# Side-chain replacements in a nanobody against a cupin domain-containing protein

The target is a cupin domain-containing protein from Bacillaceae.

Target sequence: ERGIANPSIQTLKVLAKNLDIPTFMFFLEETNTSDLVVRKNERKKMIVDNLSYELLSPDFKGNLATVIMNVPPNTTSSEKLLAHKGEEIALILEGKIKIYLSEEEYILEKGDSVKIPTNLRHKWENTFNQNAVVLFSVTPPIF

Starting nanobody, numbered sequentially along the chain: QVQLVESGGGLVQPGRSLRLSCAASGYDISTYAMAWYRQAPGKQRELVASIDIGGDTNYADSVKGRFTISRDNGKNTVYLQMNSLKPEDTAVYYCNVVFGDYWGQGTQVTVSS

Co-folded model of the target and the binder:
Amino acid sequence: ERGIANPSIQTLKVLAKNLDIPTFMFFLEETNTSDLVVRKNERKKMIVDNLSYELLSPDFKGNLATVIMNVPPNTTSSEKLLAHKGEEIALILEGKIKIYLSEEEYILEKGDSVKIPTNLRHKWENTFNQNAVVLFSVTPPIF
Amino acid sequence: QVQLVESGGGLVQPGRSLRLSCAASGYDISTYAMAWYRQAPGKQRELVASIDIGGDTNYADSVKGRFTISRDNGKNTVYLQMNSLKPEDTAVYYCNVVFGDYWGQGTQVTVSS
Repeated sequence: ERGIANPSIQTLKVLAKNLDIPTFMFFLEETNTSDLVVRKNERKKMIVDNLSYELLSPDFKGNLATVIMNVPPNTTSSEKLLAHKGEEIALILEGKIKIYLSEEEYILEKGDSVKIPTNLRHKWENTFNQNAVVLFSVTPPIF
Repeated sequence: QVQLVESGGGLVQPGRSLRLSCAASGYDISTYAMAWYRQAPGKQRELVASIDIGGDTNYADSVKGRFTISRDNGKNTVYLQMNSLKPEDTAVYYCNVVFGDYWGQGTQVTVSS
């Protein structure tokens, strides 16, 4: 079992000042910190259009969510380019995958990343022979 | 503690419409992205429609243009209007938060001539 690092009082003072709240508010325990940890075997999962997704955050709430998208060969995330209000940053964890950004397309490989601004039309397509795994974070959480 | 109760399913002919309702209790849906899911026999449960806290919606390709998700936060309720139903829409329908992992009984929709 791993503990969570405790922020120093100085760190709490900086956070309180930047958020315009009293420092003592950080000592009011409203969250069990073990609920913030997501183990690999406890990830929440769902399927949309034959793609599988795994949630790396505890829930799909708040200002940020991080998701792994598993994309089999010859699979697309959608039939048409889609836009949504959230902005995303994606990182390719495994394989190769094509992304369409508006009128352009790019092939991304393991280690490559891309930022998708709010409302930019995009879609993912795996035209290759291997499974692709894409990690993306989105703010606000949109799915 | 938290309950989501789906209703409005039934047996209908192809081309007809149904409206599903999902009443939530034990929490306030106004701060959650909500979704409708379905599970056909022998298949994995899949998300078909979602609606975020601001009211923006997304749909699976198989239902786009035919289904409409909506929410009434004052009634703590989520709806799915299903038009132009096809036999392929036959499934048990569930509502939940996006990435939910606790499920109610759902409501059966059967589209058959």

All structures and effects described here come from comparing computed predictions, and none is measured.

## G54Y

Binder G54, in CDR2, only grazes target K85. For the G54Y variant, predicted affinity falls far below that of the starting design.

No reliable bound arrangement emerges. Glycine allows backbone angles that other residues resist, so tyrosine may strain the loop, or its ring may simply lack room. The starting sequence remains the working design.

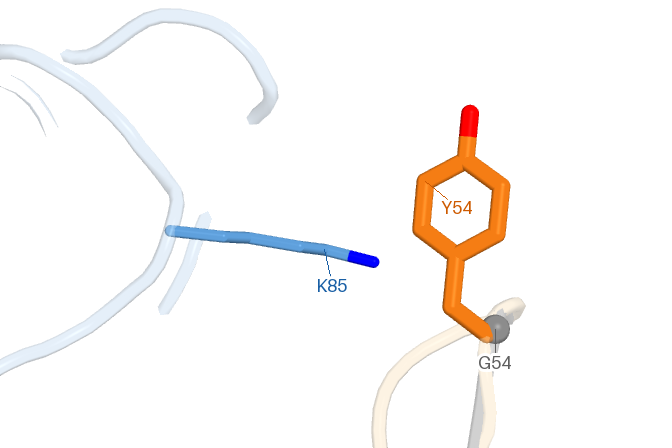
G54Y is laid onto the earlier pose beside target K85, with the old side chain gray, the new one orange and the target blue. In every panel, a dashed line is a polar contact in that particular model; some don't hold up in repeat predictions, and the text doesn't count them.

## D52Q

Binder D52, in CDR2, forms a salt bridge with target K85 and rests against target I142. When the binder is altered by D52Q, its predicted grip tightens.

Q52 gives up the salt bridge, keeps the I142 contact and hydrogen-bonds to the backbone of target F143. The longer, neutral amide probably reaches that backbone more easily, while binder D56 still pairs with K85. D52Q enters the working design.

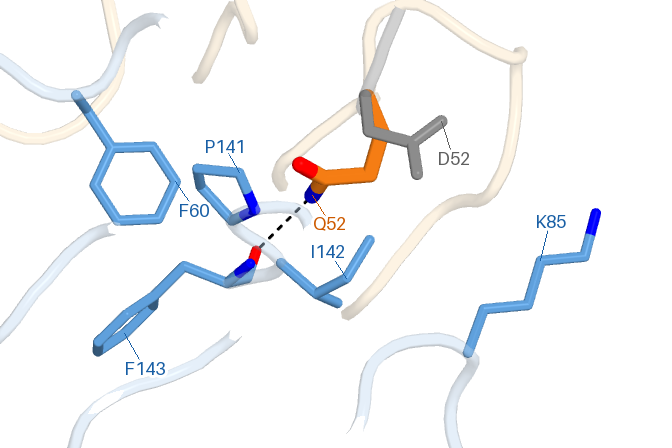
D52Q is shown with target F60, K85, P141, I142 and F143.

## Q52Y + F99M

Binder Q52 meets target I142 and F143, while F99, in CDR3, nestles among target K44, K45, M46, Y53, E54, L55, F60, V67 and F143. The prediction for Q52Y + F99M flags a large loss of affinity relative to the working design.

Y52 touches target F60 and I142 but lacks the backbone hydrogen bond, and M99 no longer reaches K44, K45, V67 or F143. Binder Y37 also loses target M46, while binder S50 and N58 each lose an interaction with F143. The disturbance appears widespread, and neither replacement can take the blame alone.

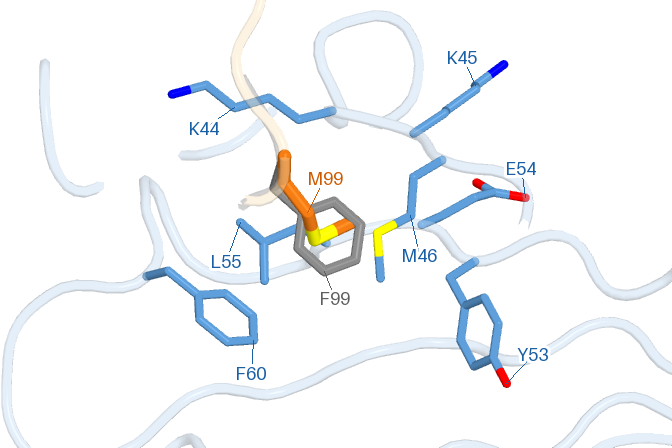
F99M is shown with target K44, K45, M46, Y53, E54, L55 and F60.

## F99L

Consider F99L, which changes only the binder ring lying against target M46, Y53, L55, F60 and their neighbors. It is predicted to hurt binding severely.

The variant cannot be placed on the target with confidence. Leucine is hydrophobic but smaller and branched, which suggests that this site needs the size or flatness of a ring as well as nonpolar character.

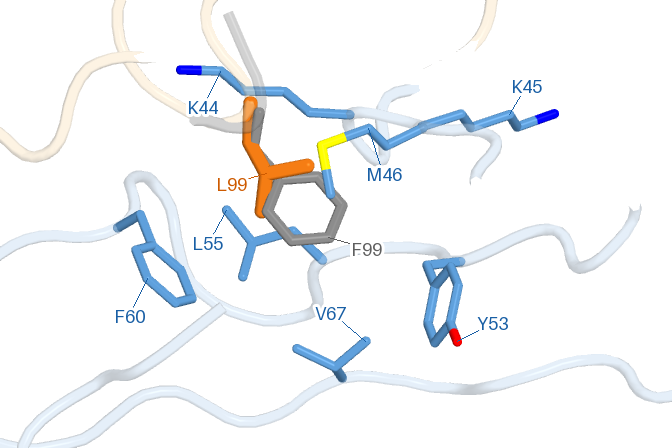
F99L is overlaid on the earlier pose among target residues including M46, Y53, L55 and F60.

## Y32K + D101K

Binder Y32, in CDR1, lies against target K61, and D101, in CDR3, against target K44. With Y32K + D101K in place, modelled binding is far weaker than for the working design.

The complex is too uncertain to yield contacts. Each replacement puts a positive charge where the binder meets a lysine, so repulsion is plausible at either site.

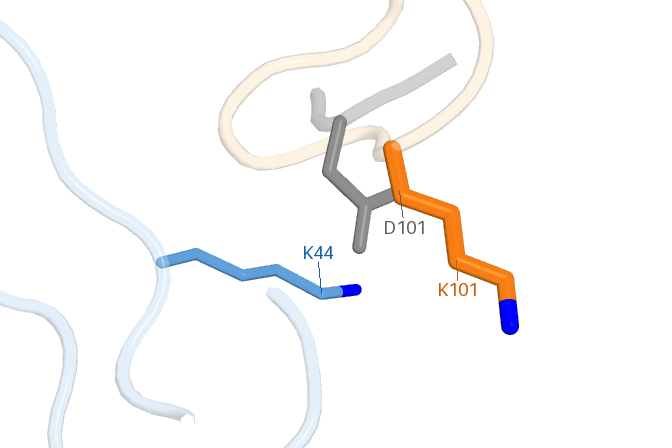
D101K is superimposed on the earlier pose beside target K44.

## Y32F + D101T

The same binder residues, adjoining target K61 and K44, now take neutral side chains. For the Y32F + D101T variant, predicted affinity falls steeply.

Again there is no dependable pose. The tyrosine hydroxyl, the aspartate charge or both may matter, since the loss occurs here without any new lysine.

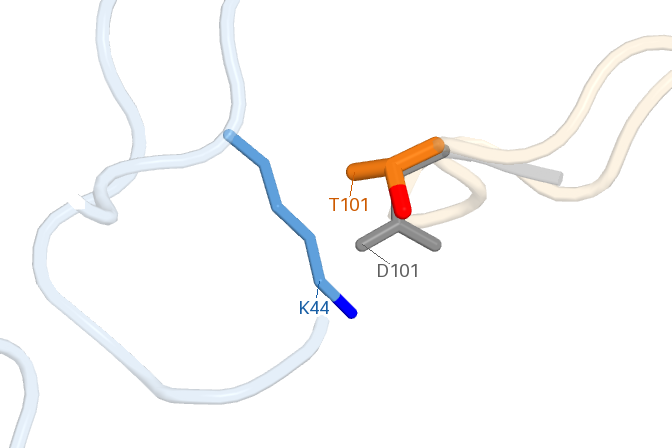
D101T is placed on the earlier pose next to target K44.

## N58D

Binder N58, in CDR2, touches target F143 and hydrogen-bonds to its backbone. Altering the binder by N58D greatly loosens its computed grip.

No trustworthy geometry results. Aspartate keeps roughly the shape of asparagine but cannot donate a side-chain hydrogen bond. Its charge may also be unwelcome at F143, where the target chain as modelled ends.

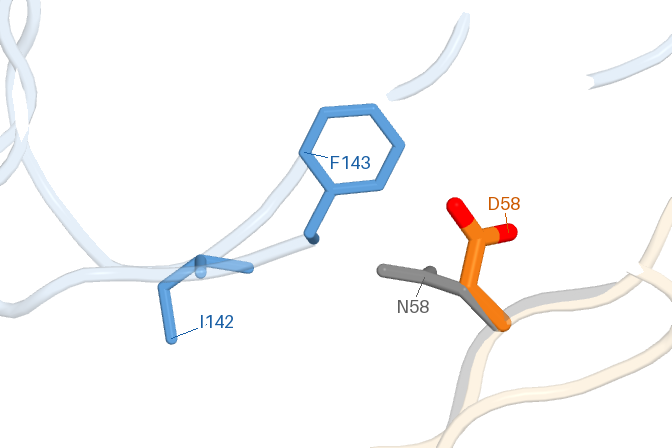
N58D is laid onto the earlier pose with target I142 and F143.

## T31I + D101S

Binder T31, in CDR1, just brushes target K61, whereas D101 sits against target K44. For T31I + D101S, the prediction signals a large drop in affinity.

The new contacts cannot be established. Removing a negative charge near K44 is one possible cause, but a nonpolar isoleucine at the edge of the interface could also contribute.

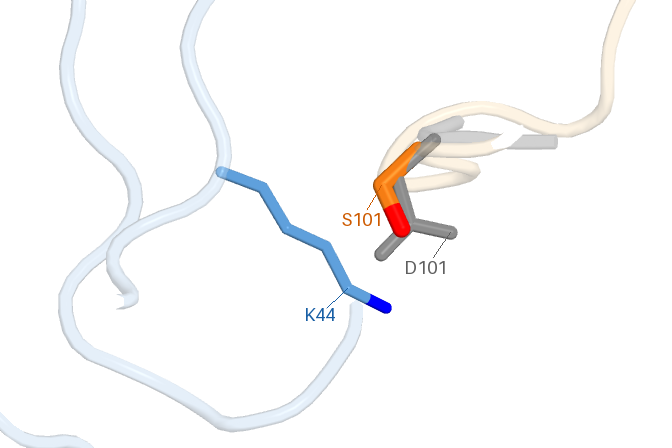
D101S is overlaid on the earlier pose near target K44.

## Y32W + N58L

Take next Y32W + N58L, which replaces the binder's tyrosine against target K61 and its amide bonded to the target F143 backbone. The pair is expected to harm binding greatly.

The binder finds no well-defined position. Tryptophan may be too bulky, and leucine cannot form a side-chain hydrogen bond, but the two effects are not separable.

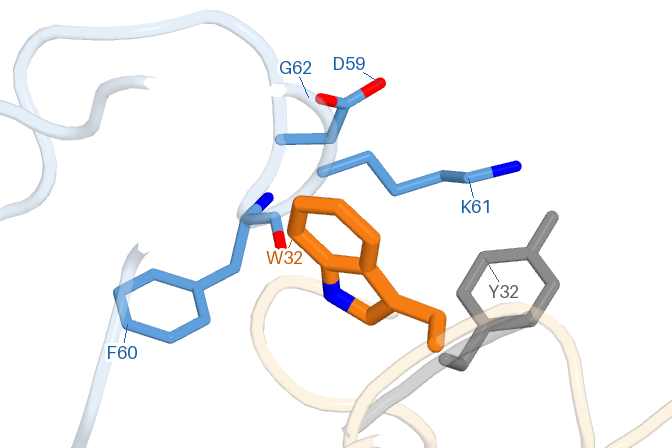
Y32W is set on the earlier pose beside target D59, F60, K61 and G62.

## F99S

Binder F99 covers a largely nonpolar patch around target M46, Y53, L55 and F60. With F99S in place, predicted binding is much weaker than for the working design.

No convincing complex forms in the prediction. A small, polar serine would probably leave most of that patch uncovered, consistent with the loss seen for leucine.

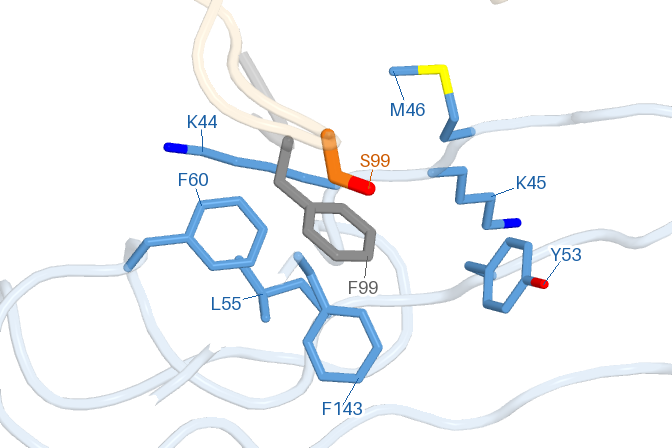
F99S is shown with target K44, K45, M46, Y53, L55, F60 and F143.

## V98K

Binder V98, in CDR3, fits against target M46, F60 and F143. For the V98K variant, computed affinity falls sharply.

The binding mode is left unresolved. These target side chains are all hydrophobic, so a long lysine would likely crowd them and bury its charge without a partner.

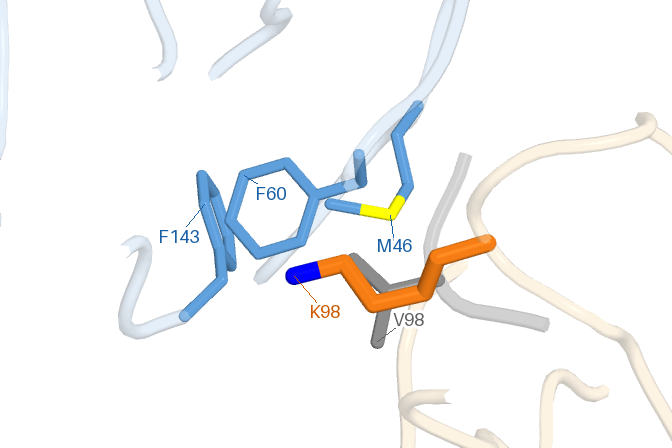
V98K is superimposed on the earlier pose among target M46, F60 and F143.

## F99R

The ring of binder F99 touches target K44 and K45 as well as the nonpolar patch. When the binder carries F99R, its modelled hold is loosened drastically.

There is no reliable pose to inspect. Arginine is large and has a flat end, but its charge probably suits neither the hydrophobic surface nor the nearby lysines. Size alone seems insufficient.

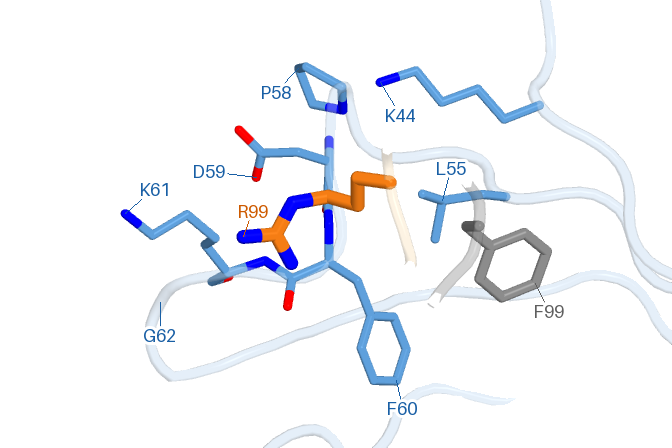
F99R is laid onto the earlier pose near target residues including K44, L55, F60 and K61.

## Y32A + A33P

In the binder's CDR1, Y32 leans on target K61 and A33 lightly meets target F60. The calculation flags Y32A + A33P for a major loss of affinity.

Its placement on the target is uncertain. Alanine removes the aromatic surface, while proline restricts the backbone and removes its amide hydrogen, and either could unsettle the loop. The working design still carries only D52Q.

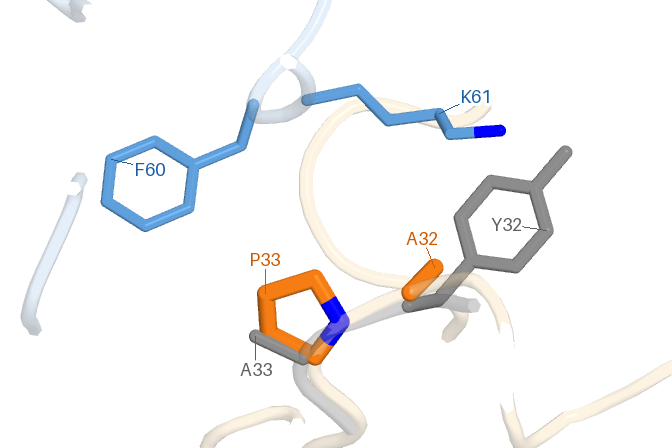
Y32A + A33P is overlaid on the earlier pose with target F60 and K61.

## T31Q + N58Y

Binder T31 makes marginal contact with target K61, and N58 both touches and hydrogen-bonds to target F143. Now consider T31Q + N58Y: it is predicted to help binding.

Y58 loses the hydrogen bond but lies across target I142 and F143, while Q31 has no lasting target contact. Binder A33 settles against target F60, although binder Q52 and D61 lose their packing on target I142 and E79, respectively. Broader nonpolar contact by the tyrosine is a plausible source of the gain, but no variant isolates it. Both replacements join the working design.

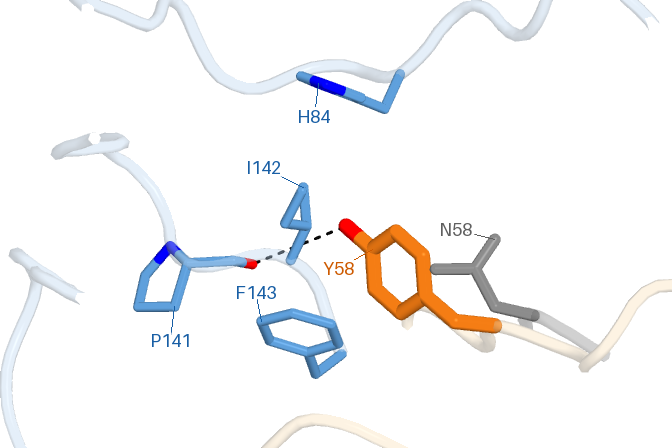
N58Y is shown with target H84, P141, I142 and F143.

## Q52P + Y58V

Binder Q52 bonds to the backbone of target F143, and Y58 covers target I142 and F143. With Q52P + Y58V in place, predicted binding is far weaker than for the new working design.

P52 makes no consistent contact with the target, and V58 reaches only F143. Binder D56 also loses its packing and salt bridge with target K85. Shorter side chains, perhaps combined with a loop distorted by proline, appear to weaken the hold of CDR2.

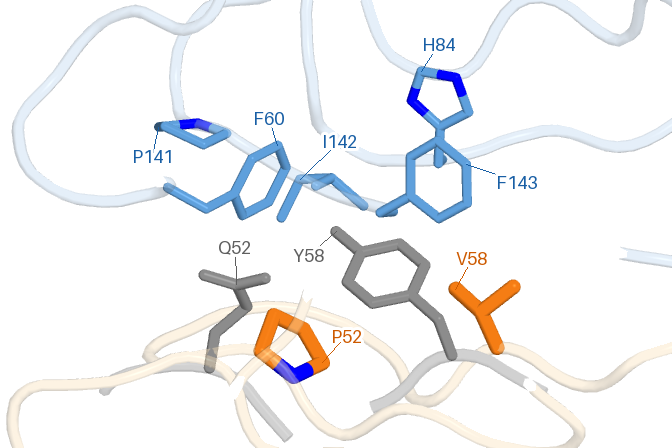
Q52P + Y58V is shown with target F60, H84, P141, I142 and F143.

## V98T + D101M

Binder V98 contacts target M46, F60 and F143, and D101 adjoins target K44. For the V98T + D101M variant, expected affinity falls a long way.

No bound structure is well supported. Threonine resembles valine in shape but brings a hydroxyl into nonpolar surroundings, and methionine removes the charge near K44. Either could be costly.

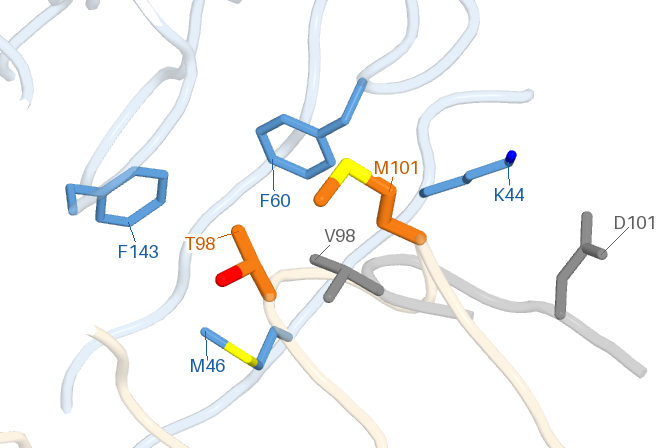
V98T + D101M is shown with target K44, M46, F60 and F143.

## S50Y

Binder S50, in CDR2, hydrogen-bonds to the backbone of target F143. Altering the binder by S50Y loosens its predicted grip, clearly though not drastically.

Y50 keeps that bond and adds contact with target F60 and I142, and binder D56 also gains I142. However, binder A33 loses F60, Y58 loses I142, and Q52 moves its hydrogen bond from target F143 to P141. Binder E46 also approaches the like-charged target D49. The ring seems to win its contacts at its neighbors' expense, and the working design keeps S50.

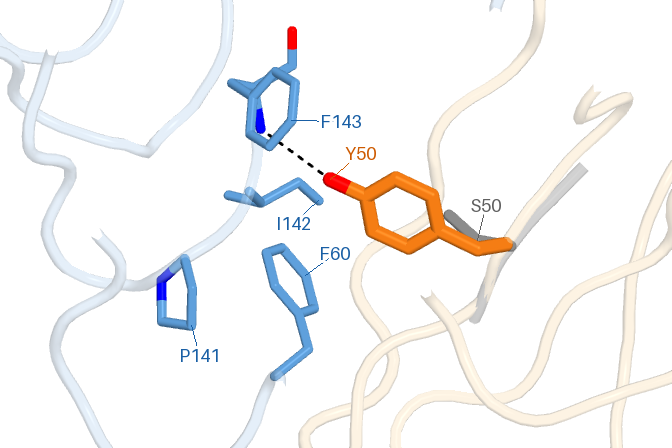
S50Y is shown with target F60, P141, I142 and F143.

## Y32N + F99S

Binder Y32 rests on target K61, and F99 occupies the patch around target M46, Y53, L55 and F60. For Y32N + F99S, the prediction points to a large affinity loss.

No credible pose is obtained. F99S alone is already very damaging in the earlier working design, so it may suffice here, and the effect of Y32N remains unknown.

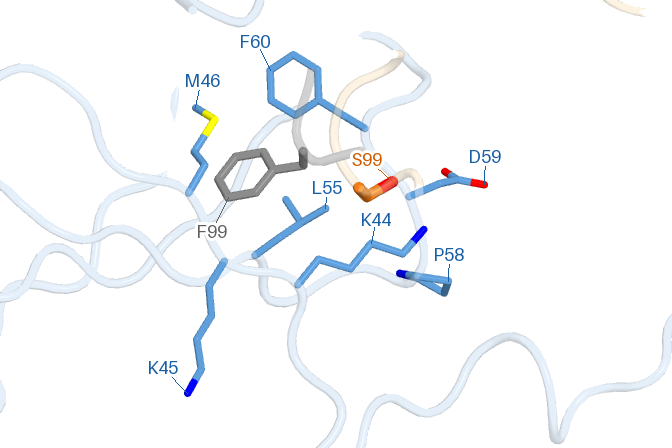
F99S is placed on the earlier pose among target residues including K44, M46, L55 and F60.

## The final design and what the predictions favor

The best design carries T31Q + D52Q + N58Y. Its interface is modelled with confidence, and its predicted binding is far better than that of the starting nanobody.

Final sequence: QVQLVESGGGLVQPGRSLRLSCAASGYDISQYAMAWYRQAPGKQRELVASIQIGGDTYYADSVKGRFTISRDNGKNTVYLQMNSLKPEDTAVYYCNVVFGDYWGQGTQVTVSS

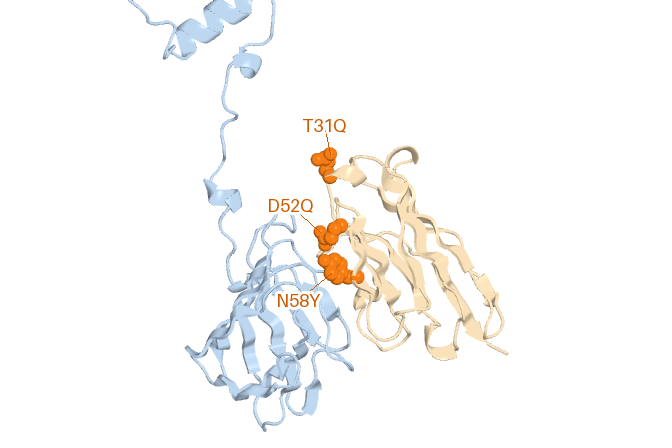
The final complex shows the target in pale blue and the binder in pale orange, with the side chains changed by T31Q + D52Q + N58Y as orange spheres.

The predictions favor a hydrophobic center, with binder V98 and F99 against target M46, F60 and their neighbors. Position 99 prefers phenylalanine to leucine, serine or arginine, and position 98 appears to need a compact, nonpolar side chain.

Around target I142 and F143, they favor a small hydrogen-bonding residue at binder position 50, glutamine at 52 and probably an aromatic ring at 58. Binder D56 supplies the salt bridge to target K85. Framework residues Y37, Q44, E46 and L47 line the target strand from M46 to V48, with a backbone hydrogen bond between binder L47 and target I47. No variant tests these framework residues or D56.

Binder Y32 and D101, which face target lysines, are best retained, although they are only ever changed alongside another residue. The predictions argue against positive charge at binder positions 98 and 99, aspartate at 58, and bulky tyrosine at 50 or 54. An added contact seems worthwhile only when it outweighs those it displaces.